The starting design was a helical minibinder of 63 residues, lying against the strands of a DUF3108 domain-containing protein from Gemmatimonadetes. The structures described here were computed, and every change in binding is a prediction rather than a measurement.

Target sequence: MRLLGALLLSPLLAGLPAPPPLSAQELDAGHLYLREAGRRVGTERFRVWRTGSTVNAAASVEMVQRTAWLVRLQMDPDLLPVKYEIREGVSAIVSGERFPDRVRFHFATPEGERWKHYPVQDAAAILERGVAHHYLVLVRALRAAPDGRLRAILPLDNRTVTVRLAARTEESVSLGEESVDATRYDVEMEGARHRVWLDADDRLLRVLDAEGREALRAPAGS

Starting binder: MELDEDLAEELLFFYSEFSDSDEPSDEDAEKLYHMFAEDYPDEFKTVDDVRAFVEAAIKEEKE

Helix 1 supplied most of the interface. Binder F13 rested on target R45, F46, R47, A58 and A59, and binder F14 on target A58, L70 and R72. Around these rings, binder E9, E10 and E17 formed salt bridges with target R47, R72 and R45, respectively. From helix 2, binder M35 and F36 covered the area around target L70, R72 and R87, while binder D39 paired with target R72 and K83. This design was the first to serve as the current lead, on which variants were built and against which they were judged.

The first swap was F to H at position 13, where the phenylalanine lay across the strands and its backbone hydrogen-bonded to target R45. It was predicted to weaken binding greatly, and the binder could no longer be placed with confidence. Histidine is smaller and more polar, so it probably made a poor cover for the target's alanines and the hydrocarbon stems of its arginines.

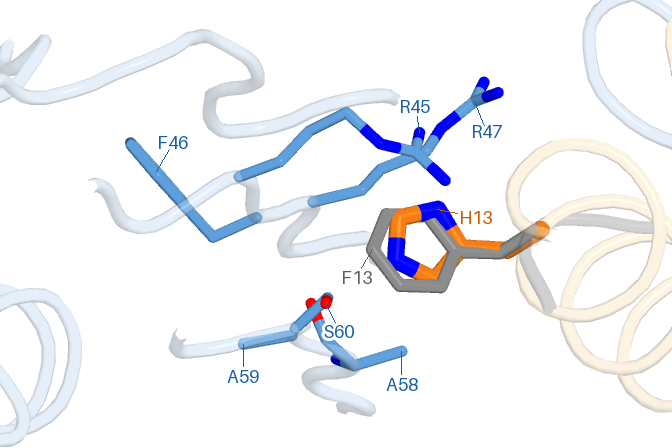
F to H at position 13, laid onto the earlier pose, with the old side chain gray, the new one orange, and target residues including R45, F46, R47 and A58 blue. These views use one predicted model apiece and draw its polar contacts as dashes; only those that persist from model to model count as bonds in the text.

Near the start of helix 1, E to K at position 5 reversed the charge of a residue that only grazed target P21, L22, S23 and T51. Predicted binding weakened sharply, with no reliable pose. Such light contacts do not explain the loss, although a positive charge may have been unwelcome on a helix facing several target arginines.

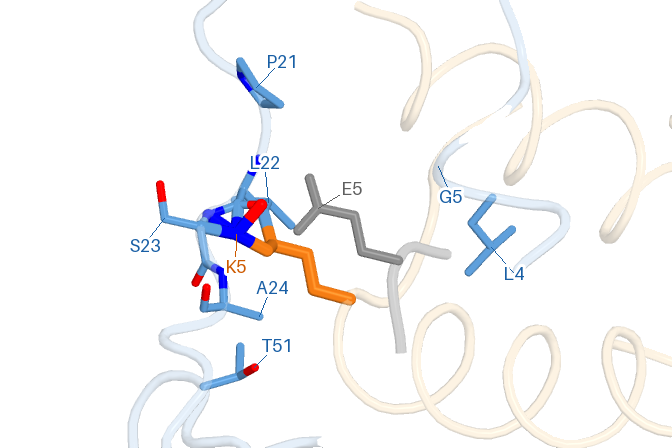
E to K at position 5, with target P21, L22, S23, A24 and T51.

The swap of F to L at position 14 replaced the ring that sat on target A58, L70 and R72. This was predicted to weaken binding severely, and no dependable placement emerged. Leucine is hydrophobic too, which suggests that the site needed the size or flat face of phenylalanine as well.

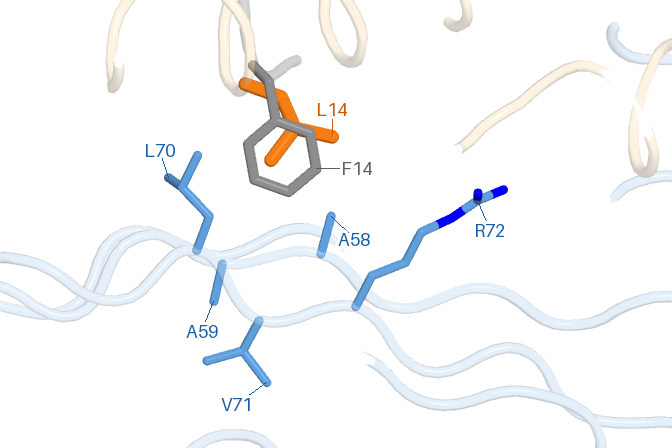
F to L at position 14, with target A58, L70 and R72.

Next came D to N at position 6 in helix 1. The aspartate had hydrogen-bonded to target W49, T51, T54 and N56 while resting against T51. The swap was predicted to strengthen binding, and this variant became the current lead. Asparagine kept the same partners, so the contacts alone do not account for the gain. Those partners are all uncharged, and a neutral amide may have cost less than a carboxylate to draw out of water.

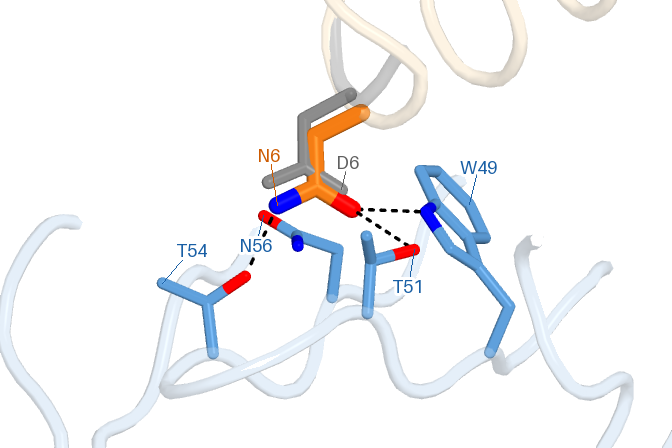
D to N at position 6, with target W49, T51, T54 and N56.

In helix 3, E to A at position 60 trimmed a glutamate that had no lasting contact with the target. Predicted binding was essentially unchanged, and the swap was not kept. The alanine found no steady partner either, as one would expect away from the interface.

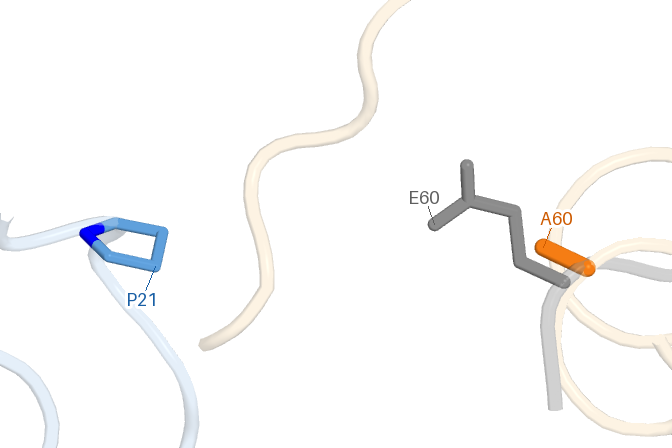
E to A at position 60, with target P21.

Another variant combined N to Q at position 6, E to L at position 9 and F to I at position 14. Binder N6 had held the hydrogen bonds around target T51, binder E9 had touched target A24 and W49 and paired with R47, and binder F14 had covered target A58, L70 and R72. Together the swaps were predicted to weaken binding greatly, leaving the pose uncertain. Loss of the ring was a plausible cause, given the leucine result at position 14, but the effects could not be separated.

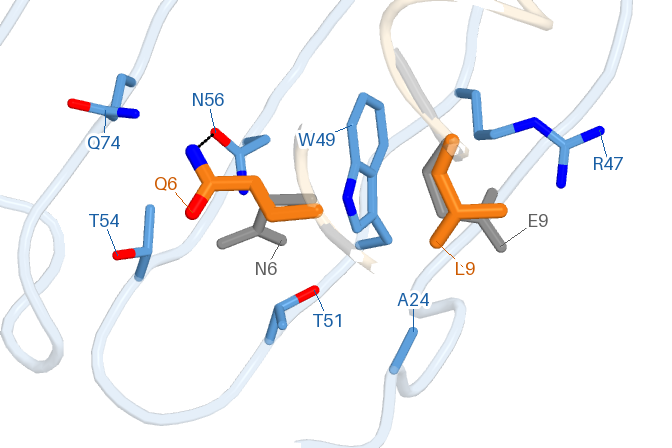
N to Q at position 6 and E to L at position 9, with target A24, R47, W49, T51 and N56.

With F to W at position 14, a larger aromatic group replaced the ring on target A58, L70 and R72. Binding was predicted to be much weaker. The tryptophan reached the same residues and target A59 too, but the binder shifted, and its E5 lost contact with target S23. The bulkier ring probably could not fit without moving the helix to a less favorable position.

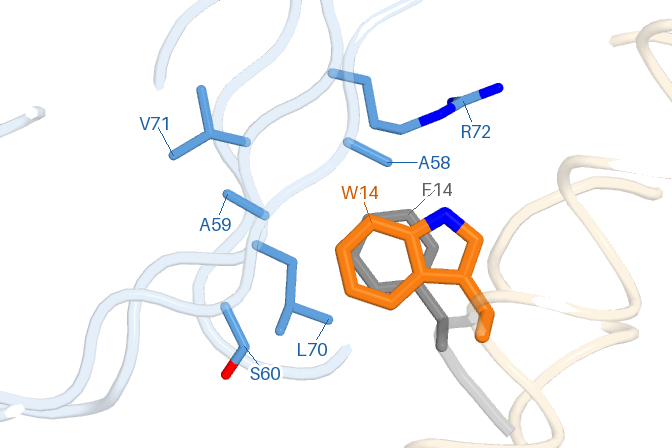
F to W at position 14, with target A58, A59, L70 and R72.

The swap of F to Q at position 14 offered a flexible amide to that same patch of target A58, L70 and R72. A large weakening was predicted, and the binder had no convincing pose. Glutamine would give up the ring's packing and bring a polar group onto a largely nonpolar surface, which likely explains the loss.

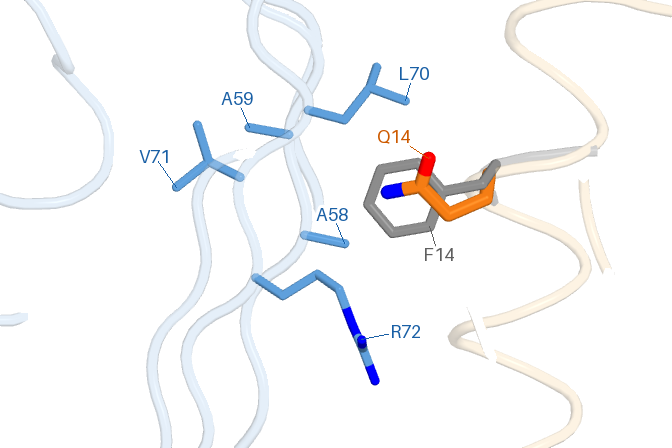
F to Q at position 14, laid onto the earlier pose, with target A58, L70 and R72.

Three swaps then came together: E to R at position 9, F to W at position 14 and M to N at position 35. The glutamate had contacted target A24, R47 and W49, the phenylalanine target A58, L70 and R72, and the helix 2 methionine target L70 and R87. The combination was predicted to weaken binding heavily and gave no trustworthy structure of the complex. Tryptophan had already been costly alone. An arginine near target R47 and the loss of methionine packing might have added to that, but neither was tested separately.

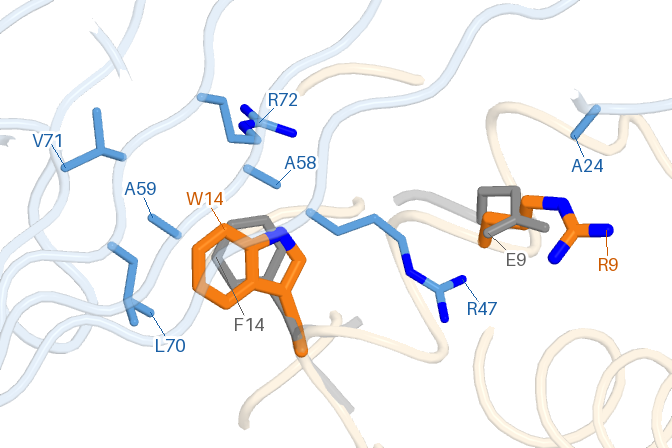
F to W at position 14 and E to R at position 9, with target A24, R47, A58, L70 and R72.

On its own, E to I at position 9 exchanged the glutamate that bridged to target R47, and leaned on A24 and W49, for a branched hydrocarbon. This was predicted to strengthen binding, so I9 joined N6 in the current lead. The isoleucine lay against target W49 and the pose adjusted, bringing binder F18 onto target L70 while binder E10 stopped packing against target R72. Nonpolar contact with the tryptophan may have been worth more than the salt bridge, though the repositioning could also have contributed.

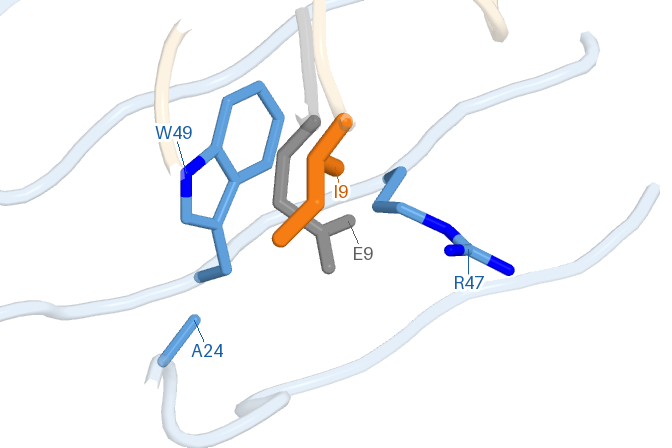
E to I at position 9, with target A24, R47 and W49.

The swap of E to A at position 60 was then repeated on this lead, where the glutamate still had no regular target partner. It left predicted binding about where it was and was set aside. The pose moved, but the alanine gained no steady contact.

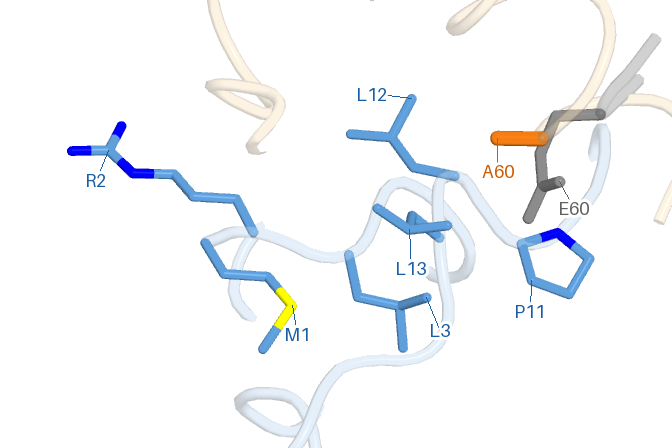
E to A at position 60, with target M1, R2, L3, P11, L12 and L13.

At the binder's C terminus, E to Q at position 63 neutralized a loop side chain with no persistent hold on the target. No appreciable change in binding was predicted, and the current lead stayed. The glutamine likewise remained free of the target, so its charge probably mattered little.

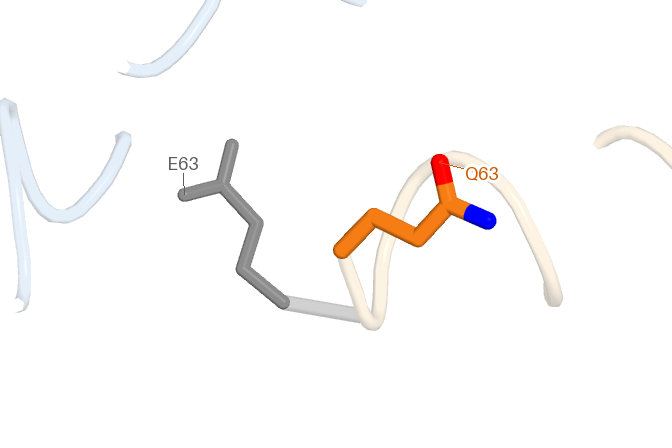
E to Q at position 63, with the old binder laid onto the new pose and no target residue near enough to draw.

Back in helix 3, E to A at position 61 shortened another glutamate lacking a stable target contact. The variant was predicted to bind about as well as the current lead and was not carried forward. Although the binder shifted, the alanine did not engage the target.

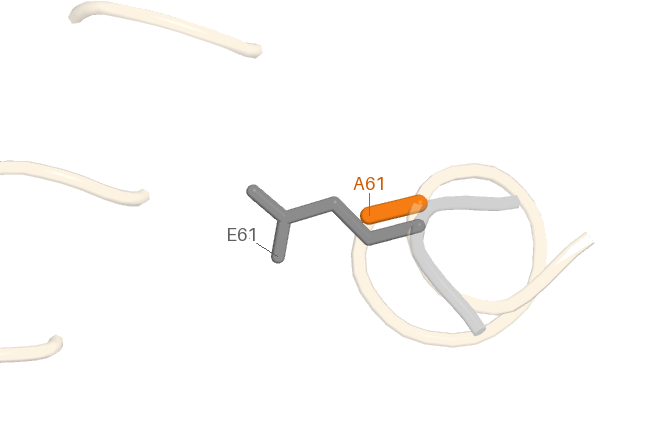
E to A at position 61, with no target residue close enough to show.

One variant spanned the three helices, with E to H at position 17, H to E at position 34 and E to A at position 60. Binder E17 had formed a salt bridge with target R45 and a hydrogen bond with target S60, but sat near the like charge of target E62. The backbone of binder H34 had hydrogen-bonded to target R87, and binder E60 had no steady partner. The set was predicted to strengthen binding and became the current lead.

In the shifted pose, binder H17 rested on target E62 and L70, and binder E34 on target V90. Binder F18 left target L70, and the backbone of binder M35 lost a hydrogen bond to target R72. Relief of the repulsion with target E62 is a reasonable explanation. However, while the position 60 swap had been neutral alone, those at 17 and 34 were never isolated, so neither can take the credit.

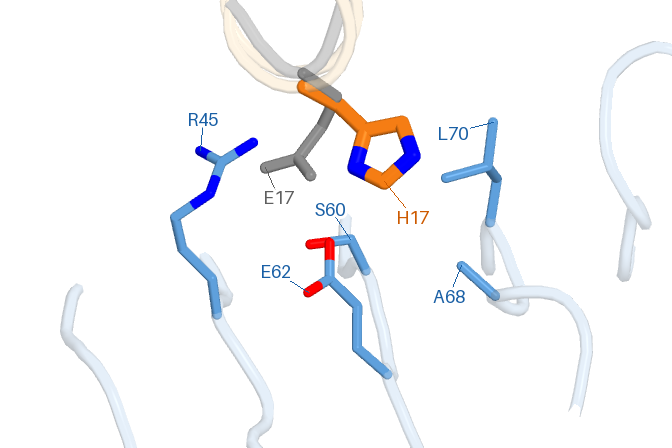
E to H at position 17, with target R45, S60, E62, A68 and L70.

The swap of F to E at position 14 put an acid in place of the ring on target A58, L70 and R72. It was predicted to weaken binding drastically, and no reliable pose was found. Any attraction to target R72 apparently could not repay the lost packing and the cost of placing a charge beside alanine and leucine.

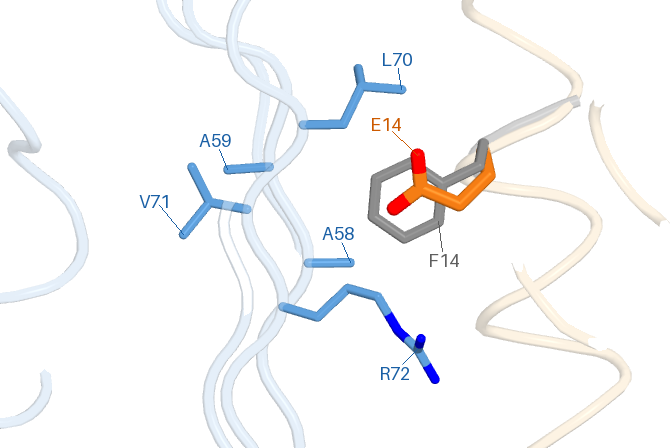
F to E at position 14, laid onto the earlier pose, with target A58, L70 and R72.

The best design overall therefore carried D to N at position 6, E to I at position 9, E to H at position 17, H to E at position 34 and E to A at position 60. Its interface was modelled with confidence, and it was predicted to bind far more strongly than the starting design.

Final binder: MELDENLAIELLFFYSHFSDSDEPSDEDAEKLYEMFAEDYPDEFKTVDDVRAFVEAAIKAEKE

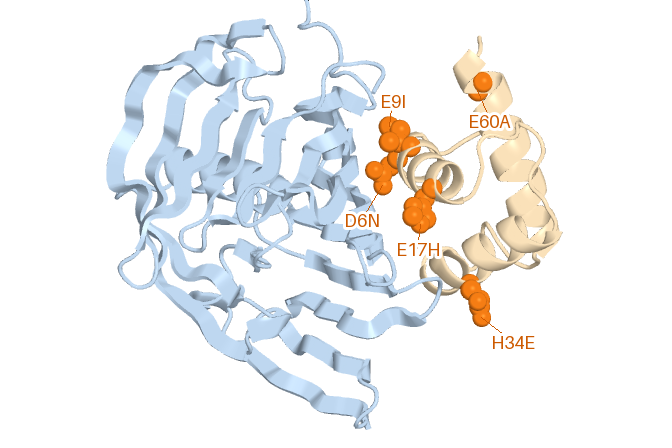
The whole final complex, with the target pale blue, the binder pale orange and the side chains that differ from the start as orange spheres.

For this target, the predictions favored a helix presenting phenylalanines at positions 13 and 14 to the strand surface around target A58, flanked by R45, R47, L70 and R72. They preferred a neutral hydrogen-bonding amide at binder position 6, facing target W49, T51 and N56, and a hydrophobic isoleucine at position 9, against target R47 and W49. Histidine at 17, beside target E62, and glutamate at 34, beside target V90, were favored as part of a set. The best model also retained salt bridges from binder E10 to target R72 and from binder D39 to target R72 and K83, along with packing by binder M35 and F36, though none of these was probed alone.

The predictions argued against histidine at 13, against a smaller, larger, polar or acidic replacement at 14, and against lysine at 5, where the glutamate ended up hydrogen-bonded to the backbone of target A24. Removing single acidic side chains near the binder's C terminus made little predicted difference.